# Changing a nanobody against a bacterial MmcQ/YjbR family DNA-binding protein

Target, a bacterial MmcQ/YjbR family DNA-binding protein: MPDQDAHLERLRAICLALPGATEGGGVGNPSFRVRDKIFAMRHDRHAEQWSVWCKAPAGAQRTLVDADPVRYFVPPYVGVHGWIGISLEVDPDWDFAAELIEQSYRMTAPRTLIARMEDGNDR

Starting nanobody, numbered sequentially along its chain: EVQLVESGGGLVQPGGSLRLSCAASGFTFSRYYMHWVRQAPGKGLEWIGRINRRGSTRYAPSLKSLVTISRDNSKNTLYLQMNSLRAEDTATYYCVRSDFPIPLEGQDHWGQGTTVTVSS

In silico complex, binder last:
């Protein structure tokens, strides 16, 4: 069985490495924010499924769910806005999940913070 | 404007190798995922693989041992190395720029393609 505390620590490491990211929310439902806007959250087990919810660009939700419905699903409430759910009931592909979370961050954060991620290669 | 120009296609014998290139211009190449996608005559699109902003690759499982994707950010060029080519690899090969680790129809920029024919 996956270690959900270890999963949460991995999620924290990914999210809090992003510029200006902060953690909020309750003990069972931590959220990760940039400029007070949520870009990722861990959903608790009272829904009988541990998961990460994050924003996704248009078309990505359907593409991911069609490709792997065991790992990806339409989350409640925010799913109508194109968010993607990433199951934590099996060990996730953390490299791929980190890419999805980074994209959610890029859809949420102001451009000045995104520029800090892109070091000197820009100019 | 965004431009992606594939090259290196042509006729190759079965068992041969071929390296395709995609020259990119009009955008900051290093900031994007780059994908290779192919379409055999009369068939649908087949995703080959992608390389992320930091050079990490993923491939379709059926092609994983046969292809290598690389990028040279100093030359704004994406590459596809193909080995042990078979007739079934005959296709038009497309370079695709995206912001996402999988291609998303309607949002990505596509090159015009380069044709590879594997025949005796």
């Amino acid at each position: 069985m996956p270690d959900q505390d270890a999963h949460l620590e991995r999620l924290r490491a990914i999210c809090l490495a992003l510029p200006g990211a902060t953690e909020g929310g309750g003990v069972g439902n931590p959220s990760f924010r940039v400029r007070d806007k949520i870009f990722a959250m861990r959903h608790d087990r009272h829904a009988e499924q541990w998961s990460v919810w994050c924003k996704a660009p248009a078309g990505a939700q359907r593409t991911l769910v069609d490709a792997d419905p065991v790992r990806y699903f339409v989350p409640p409430y925010v799913g109508v806005h194109g968010w993607i759910g990433i199951s934590l009931e099996v060990d996730p592909d953390w490299d791929f999940a980190a890419e999805l979370i980074e994209q959610s961050y890029r859809m949420t954060a102001p451009r000045t913070l995104i520029a800090r991620m892109e070091d000197g290669n820009d100019r | 404007e965004v431009q992606l120009v594939e090259s290196g296609g042509g006729l190759v014998q079965p068992g041969g190798s071929l390296r395709l290139s995609c020259a990119a211009s009009g955008f900051t190449f290093s900031r994007y995922y780059m994908h290779w996608v192919r379409q055999a005559p009369g068939k649908g699109l087949e995703w080959i693989g992608r390389i992320n902003r930091r050079g990490s690759t993923r491939y379709a499982p059926s092609l994983k041992s046969l292809v290598t994707i690389s990028r040279d950010n100093s030359k704004n060029t994406l590459y596809l190395q193909m080995n042990s080519l078979r007739a079934e690899d005959t296709a038009t090969y497309y370079c695709v720029r995206s912001d996402f680790p999988i291609p998303l129809e309607g949002q990505d920029h596509w090159g015009q393609g380069t044709t590879v024919t594997v025949s005796s």

Every structure and binding outcome here is computed rather than measured, so read each as a prediction.

## Candidate 1: R31N

Q: Is R31N, in CDR1, something I'd regret ordering, binding-wise?

A: Not really; predicted binding is about the same. The binder's R31 rests against target E118 and forms a salt bridge with it. Neutral asparagine keeps the contact but loses the charge pairing, which suggests that this bridge is dispensable. We keep the starting design as the parent sequence.

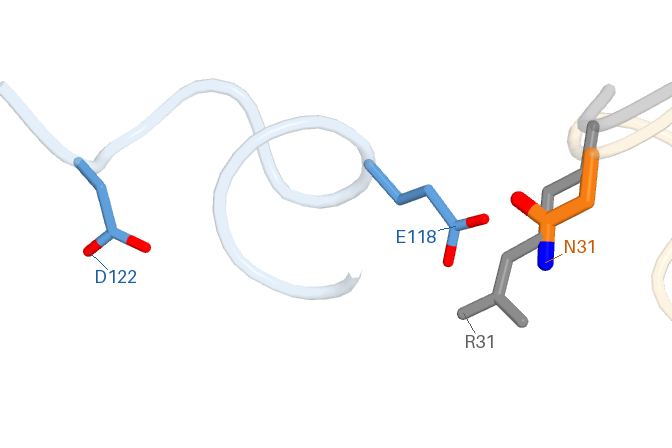
R31N near target E118 and D122, with the old side chain gray, the new one orange and target residues blue. Throughout, dashed lines are the polar contacts of just the one model drawn; the text counts only contacts that most of the models share.

## Candidate 2: D99W and P103L

Q: Are D99W and P103L, both in CDR3, an upgrade over the parent sequence?

A: No, they are a predicted sideways move. Binder D99 only grazes target Q103, whereas the much larger tryptophan lies against target P57, Q103 and M107. Binder P103 has no lasting contact, and leucine just brushes target T63. Meanwhile, binder P101 and Q107 lose their packing with target L100 and A58, respectively. Gains and losses may cancel, and neither change is kept.

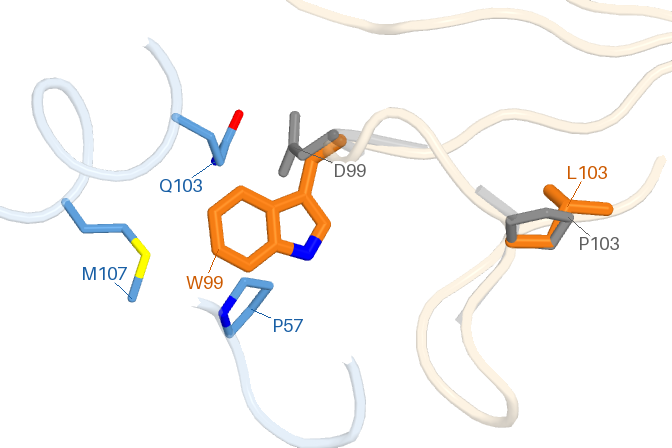
D99W and P103L with target P57, Q103 and M107.

## Candidate 3: D99L and P101F

Q: Does the variant with D99L and P101F hold the target more tightly?

A: Seemingly not; its predicted grip loosens greatly. In the parent sequence, binder D99 hardly reaches target Q103, but its CDR3 neighbor P101 nestles against F96, E99 and L100 on a target helix. The variant has no reliable placement, so we cannot read its contacts. Phenylalanine may be too bulky here, though either change could be responsible. We drop both.

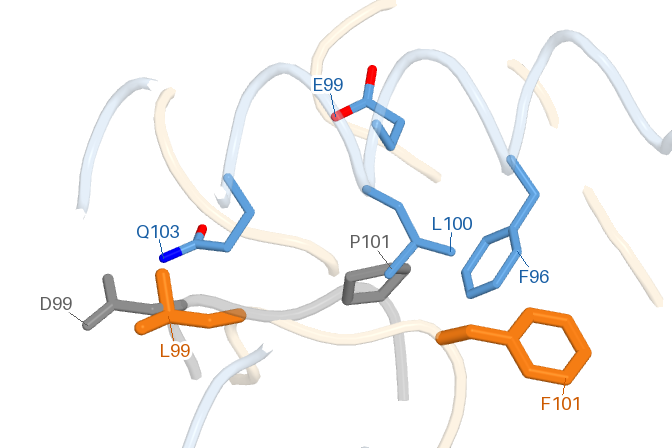
P101F and D99L with target F96, E99, L100 and Q103.

## Candidate 4: P101V

Q: Would I regret ordering P101V alone?

A: Probably; predicted binding gets far worse, so proline stays. Valine is small and nonpolar, and might seem suited to proline's place against target F96, E99 and L100, yet no dependable complex emerges. Proline's ring restrains the backbone, and perhaps CDR3 needs that restraint in this particular sequence.

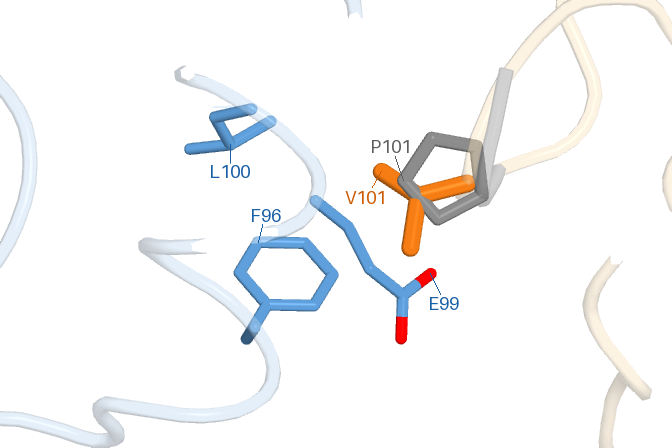
P101V with target F96, E99 and L100.

## Candidate 5: D99Y and L104F

Q: Is D99Y with L104F an upgrade for binding?

A: No, it is a large predicted downgrade. Binder D99 is marginal to the interface, while L104, also in CDR3, fits against target P57, A60 and T63, where a loop meets a helix. With two new aromatic rings, the binding arrangement becomes uncertain. Crowding is plausible, but we cannot assign it to either ring. The parent sequence stands.

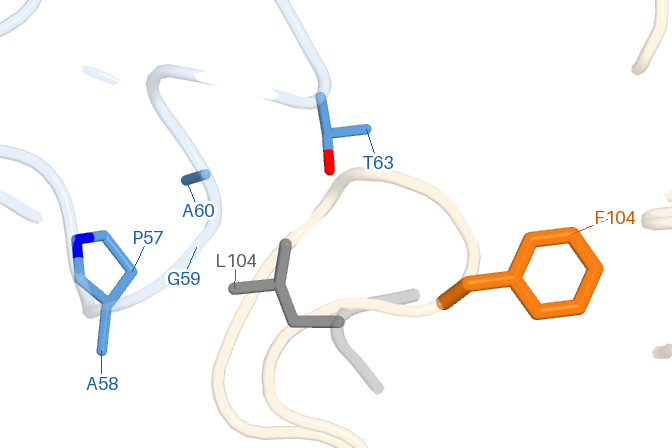
L104F with target P57, A58, G59, A60 and T63.

## Candidate 6: P101L and P103I

Q: Do P101L and P103I tighten the hold on the target?

A: Seemingly not; the modelled hold is far weaker, and we discard the pair. CDR3 gives up two prolines, one seated against target F96, E99 and L100 and one without a regular partner. No convincing bound structure remains. A looser loop or leucine's extra bulk could explain this.

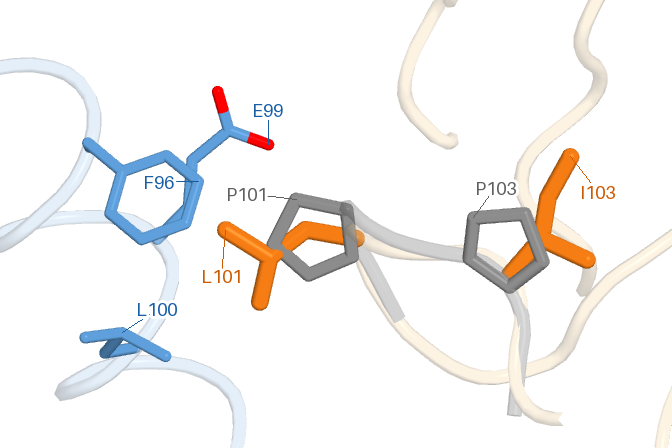
P101L and P103I with target F96, E99 and L100.

## Candidate 7: S98T

Q: Is S98T an order I'd come to regret?

A: No, it improves predicted binding. Neither serine nor threonine at this early CDR3 position makes sustained contact with the target, and binder Q107 even loses its packing against target A58. The contacts therefore don't explain the gain. Threonine branches close to the backbone and might steady the loop. S98T joins the parent sequence.

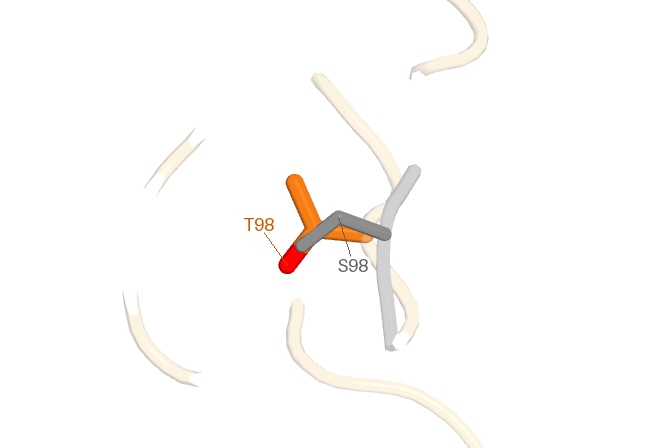
S98T, with no target residue near enough to draw.

## Candidate 8: L104N

Q: Is L104N an upgrade over this new parent sequence?

A: No, it is a steep downgrade in computed binding. The binder's leucine offers a nonpolar surface to target P57, A60 and T63. Asparagine is similar in size but polar, and the variant finds no trustworthy fit. Burying an amide without hydrogen-bond partners is costly, so this spot probably prefers hydrocarbon. We retain L104.

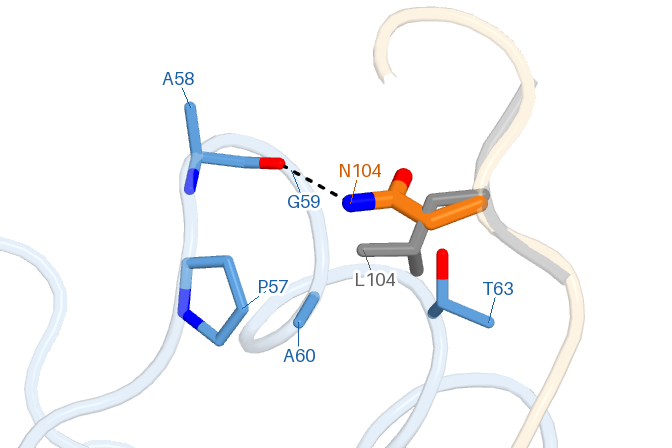
L104N with target P57, A58, G59, A60 and T63.

## Candidate 9: E105K

Q: Does the E105K variant grip more tightly?

A: Seemingly not; its predicted grip stays similar. The change reverses a charge in CDR3, but neither glutamate nor lysine consistently meets the target, which may be why the sign matters so little. E105 stays.

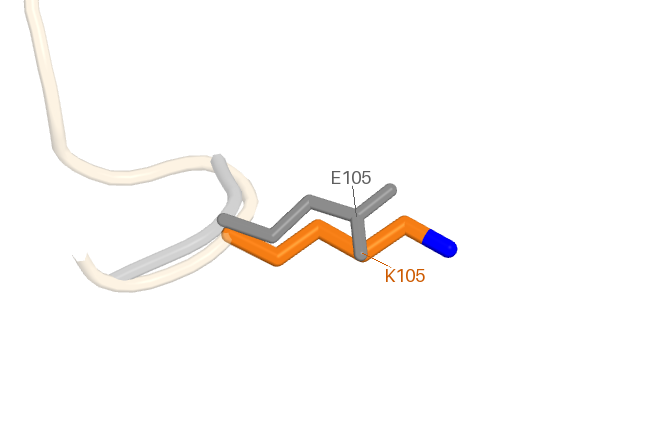
E105K, with no target residue within drawing distance.

## Candidate 10: R53E and P101R

Q: Would I regret ordering R53E together with P101R?

A: Probably; binding is expected to be far worse. In the parent sequence, R53 of CDR2 forms a salt bridge with target E102, hydrogen-bonds to target Q103 and lies against the like-charged target R106. Glutamate might suit R106 but would repel E102. The other change puts a long, charged side chain where compact binder P101 meets target F96 and E99. Either could hurt, and the variant cannot be placed with confidence. Neither is kept.

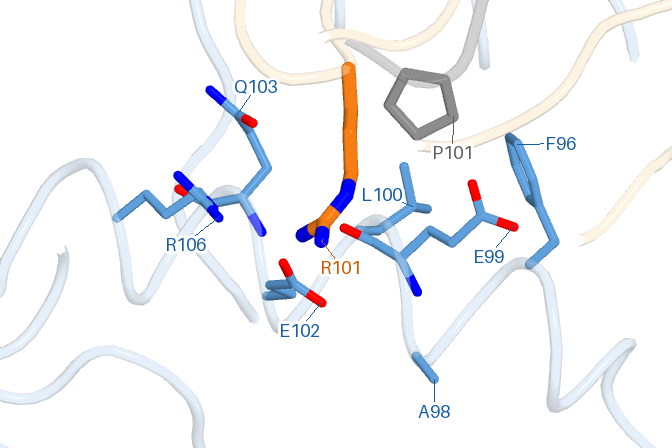
P101R, with the variant overlaid on the earlier design's pose, beside target F96, A98, E99, L100, E102, Q103 and R106.

## Candidate 11: R31Y and R58K

Q: Do R31Y in CDR1 and R58K in CDR2 make an upgrade?

A: No, the prediction is a large downgrade. Tyrosine still touches target E118 but loses the salt bridge, while lysine preserves arginine's bridge to target D93. Recall that R31N loses the same E118 bridge with little effect, so these contacts don't account for the drop. Both arginines remain.

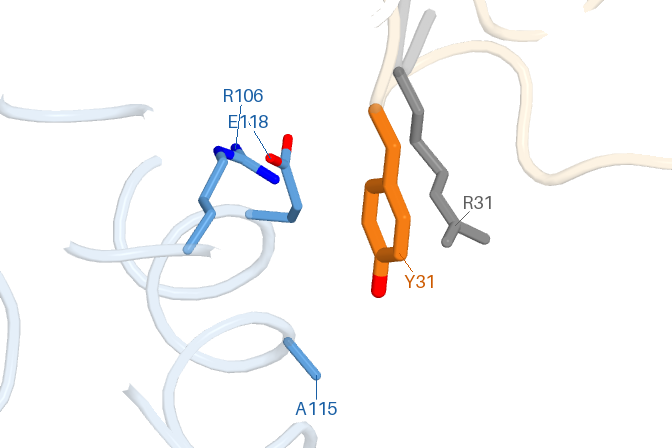
R31Y with target R106, A115 and E118.

## Candidate 12: P101V and P103I

Q: Does the variant with P101V and P103I hold on more tightly?

A: Seemingly yes; predicted binding improves. Valine takes over proline's contacts with target F96 and E99, while isoleucine loses the other proline's faint touch on target T63. Elsewhere, binder N52 gains a hydrogen bond to target E99, and binder R50 trades its salt bridge with that glutamate for contact with target F96. Binder R53 loses its hydrogen bond to target Q103, and binder F100 leaves target L64.

Remember that P101V alone fares far worse in the starting design. Here it has both S98T and P103I beside it, so its effect appears to depend on the surrounding loop, though we cannot say which neighbor matters. Both changes enter the parent sequence.

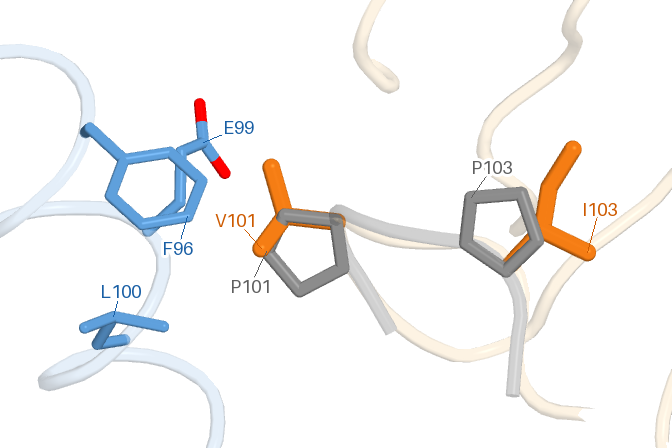
P101V and P103I with target F96, E99 and L100.

## Candidate 13: R50N

Q: Binding-wise, would I be sorry to order R50N?

A: No, computed binding improves, and we carry it forward. In CDR2, R50 now leans on target F96 without its former salt bridge. The shorter asparagine has no persistent target contact, and binder R58 gains contact with F96 instead. Removing a bulky, unpaired charge may let that neighbor settle against the ring.

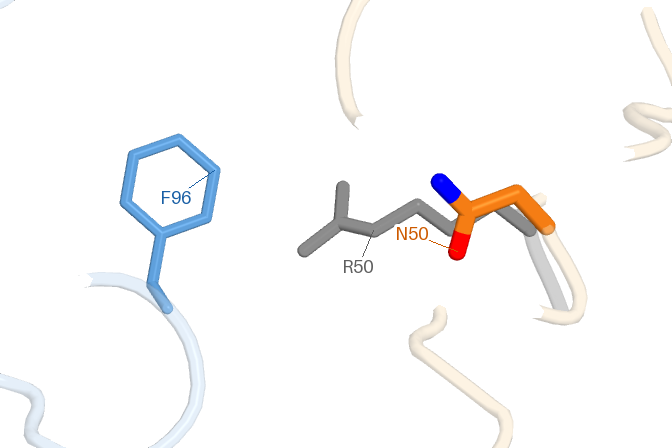
R50N with target F96.

## Candidate 14: R58Y

Q: Is R58Y an upgrade over the parent sequence?

A: No, it is a predicted downgrade. Binder R58 pairs with target D93 and lies along target F96. Tyrosine contacts target D95 and F96 and hydrogen-bonds to their backbone, while binder R54 gains a salt bridge to target E99. The D93 bridge disappears, however, and the additions apparently don't compensate. We keep arginine.

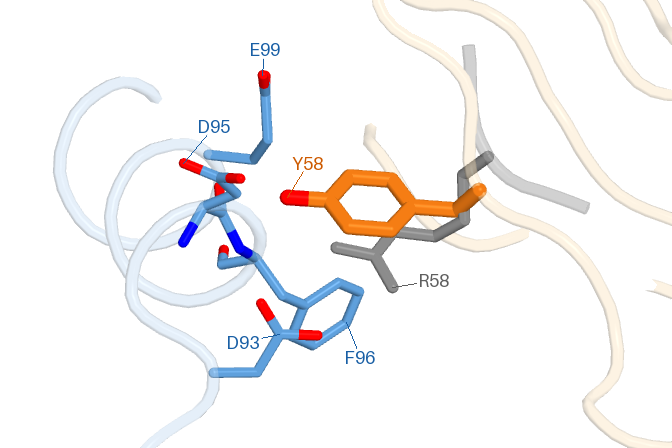
R58Y with target D93, D95, F96 and E99.

## Candidate 15: Y33R

Q: Does Y33R give the nanobody a firmer hold?

A: Seemingly not; its modelled grip loosens sharply. In CDR1, Y33 both rests against target E99 and hydrogen-bonds to it. Arginine replaces these contacts with a salt bridge, while binder R31 and R53 lose their packing with target E118 and R106, respectively. The ring's fit probably matters more than a matching charge, and Y33 stays.

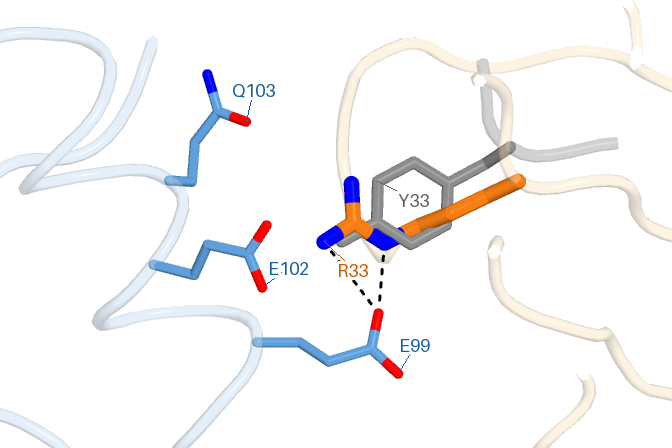
Y33R with target E99, E102 and Q103.

## Candidate 16: R31H and F100Q

Q: Is R31H with F100Q something I'd regret ordering?

A: Probably; predicted binding gets worse. Histidine stays against target E118 without the salt bridge. In CDR3, F100 spans target P57, A60, L100 and Q103, whereas glutamine reaches only P57 and Q103, although binder I102 picks up target A60. Lost nonpolar contact is a reasonable suspect, but R31H may contribute. We adopt neither.

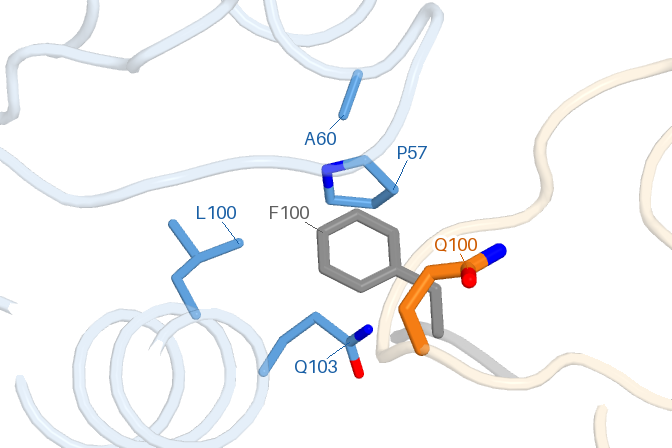
F100Q with target P57, A60, L100 and Q103.

## What this target wants from a binder

The best design carries S98T, P101V, P103I and R50N. It is predicted to bind far better than the start, with a confidently modelled interface.

Final sequence: EVQLVESGGGLVQPGGSLRLSCAASGFTFSRYYMHWVRQAPGKGLEWIGNINRRGSTRYAPSLKSLVTISRDNSKNTLYLQMNSLRAEDTATYYCVRTDFVIILEGQDHWGQGTTVTVSS

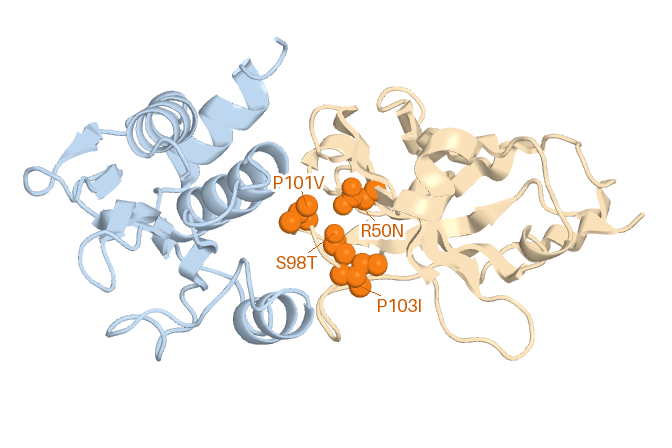
The whole final complex, with the target pale blue, the binder pale orange and side chains that differ from the start as orange spheres.

The predictions favor a nonpolar CDR3 surface. Binder F100 covers target P57, A60, L100 and Q103; binder V101 meets target F96 and E99; binder I102 meets target T63, L64 and F96; and binder L104 covers target P57 and A60. Alongside them, binder Q107 hydrogen-bonds to the backbone of target A58. Binder position 101 seems to need a compact side chain, with valine favored only in the company of T98 and I103, neither of which steadily touches the target.

Around that surface, the predictions favor partners for the target's acidic residues: hydrogen bonds from binder Y33 and N52 to E99, and salt bridges from binder R53 and R54 to E102 and from binder R58 to D93. The bridge from binder R31 to target E118 looks optional, and in the final loop setting binder position 50 does better with asparagine than arginine.

On the binder, they argue against asparagine at 104, arginine at 33 and tyrosine at 58. Bulk at 101 and a polar residue at 100 also look unfavorable, though that evidence comes only from paired changes.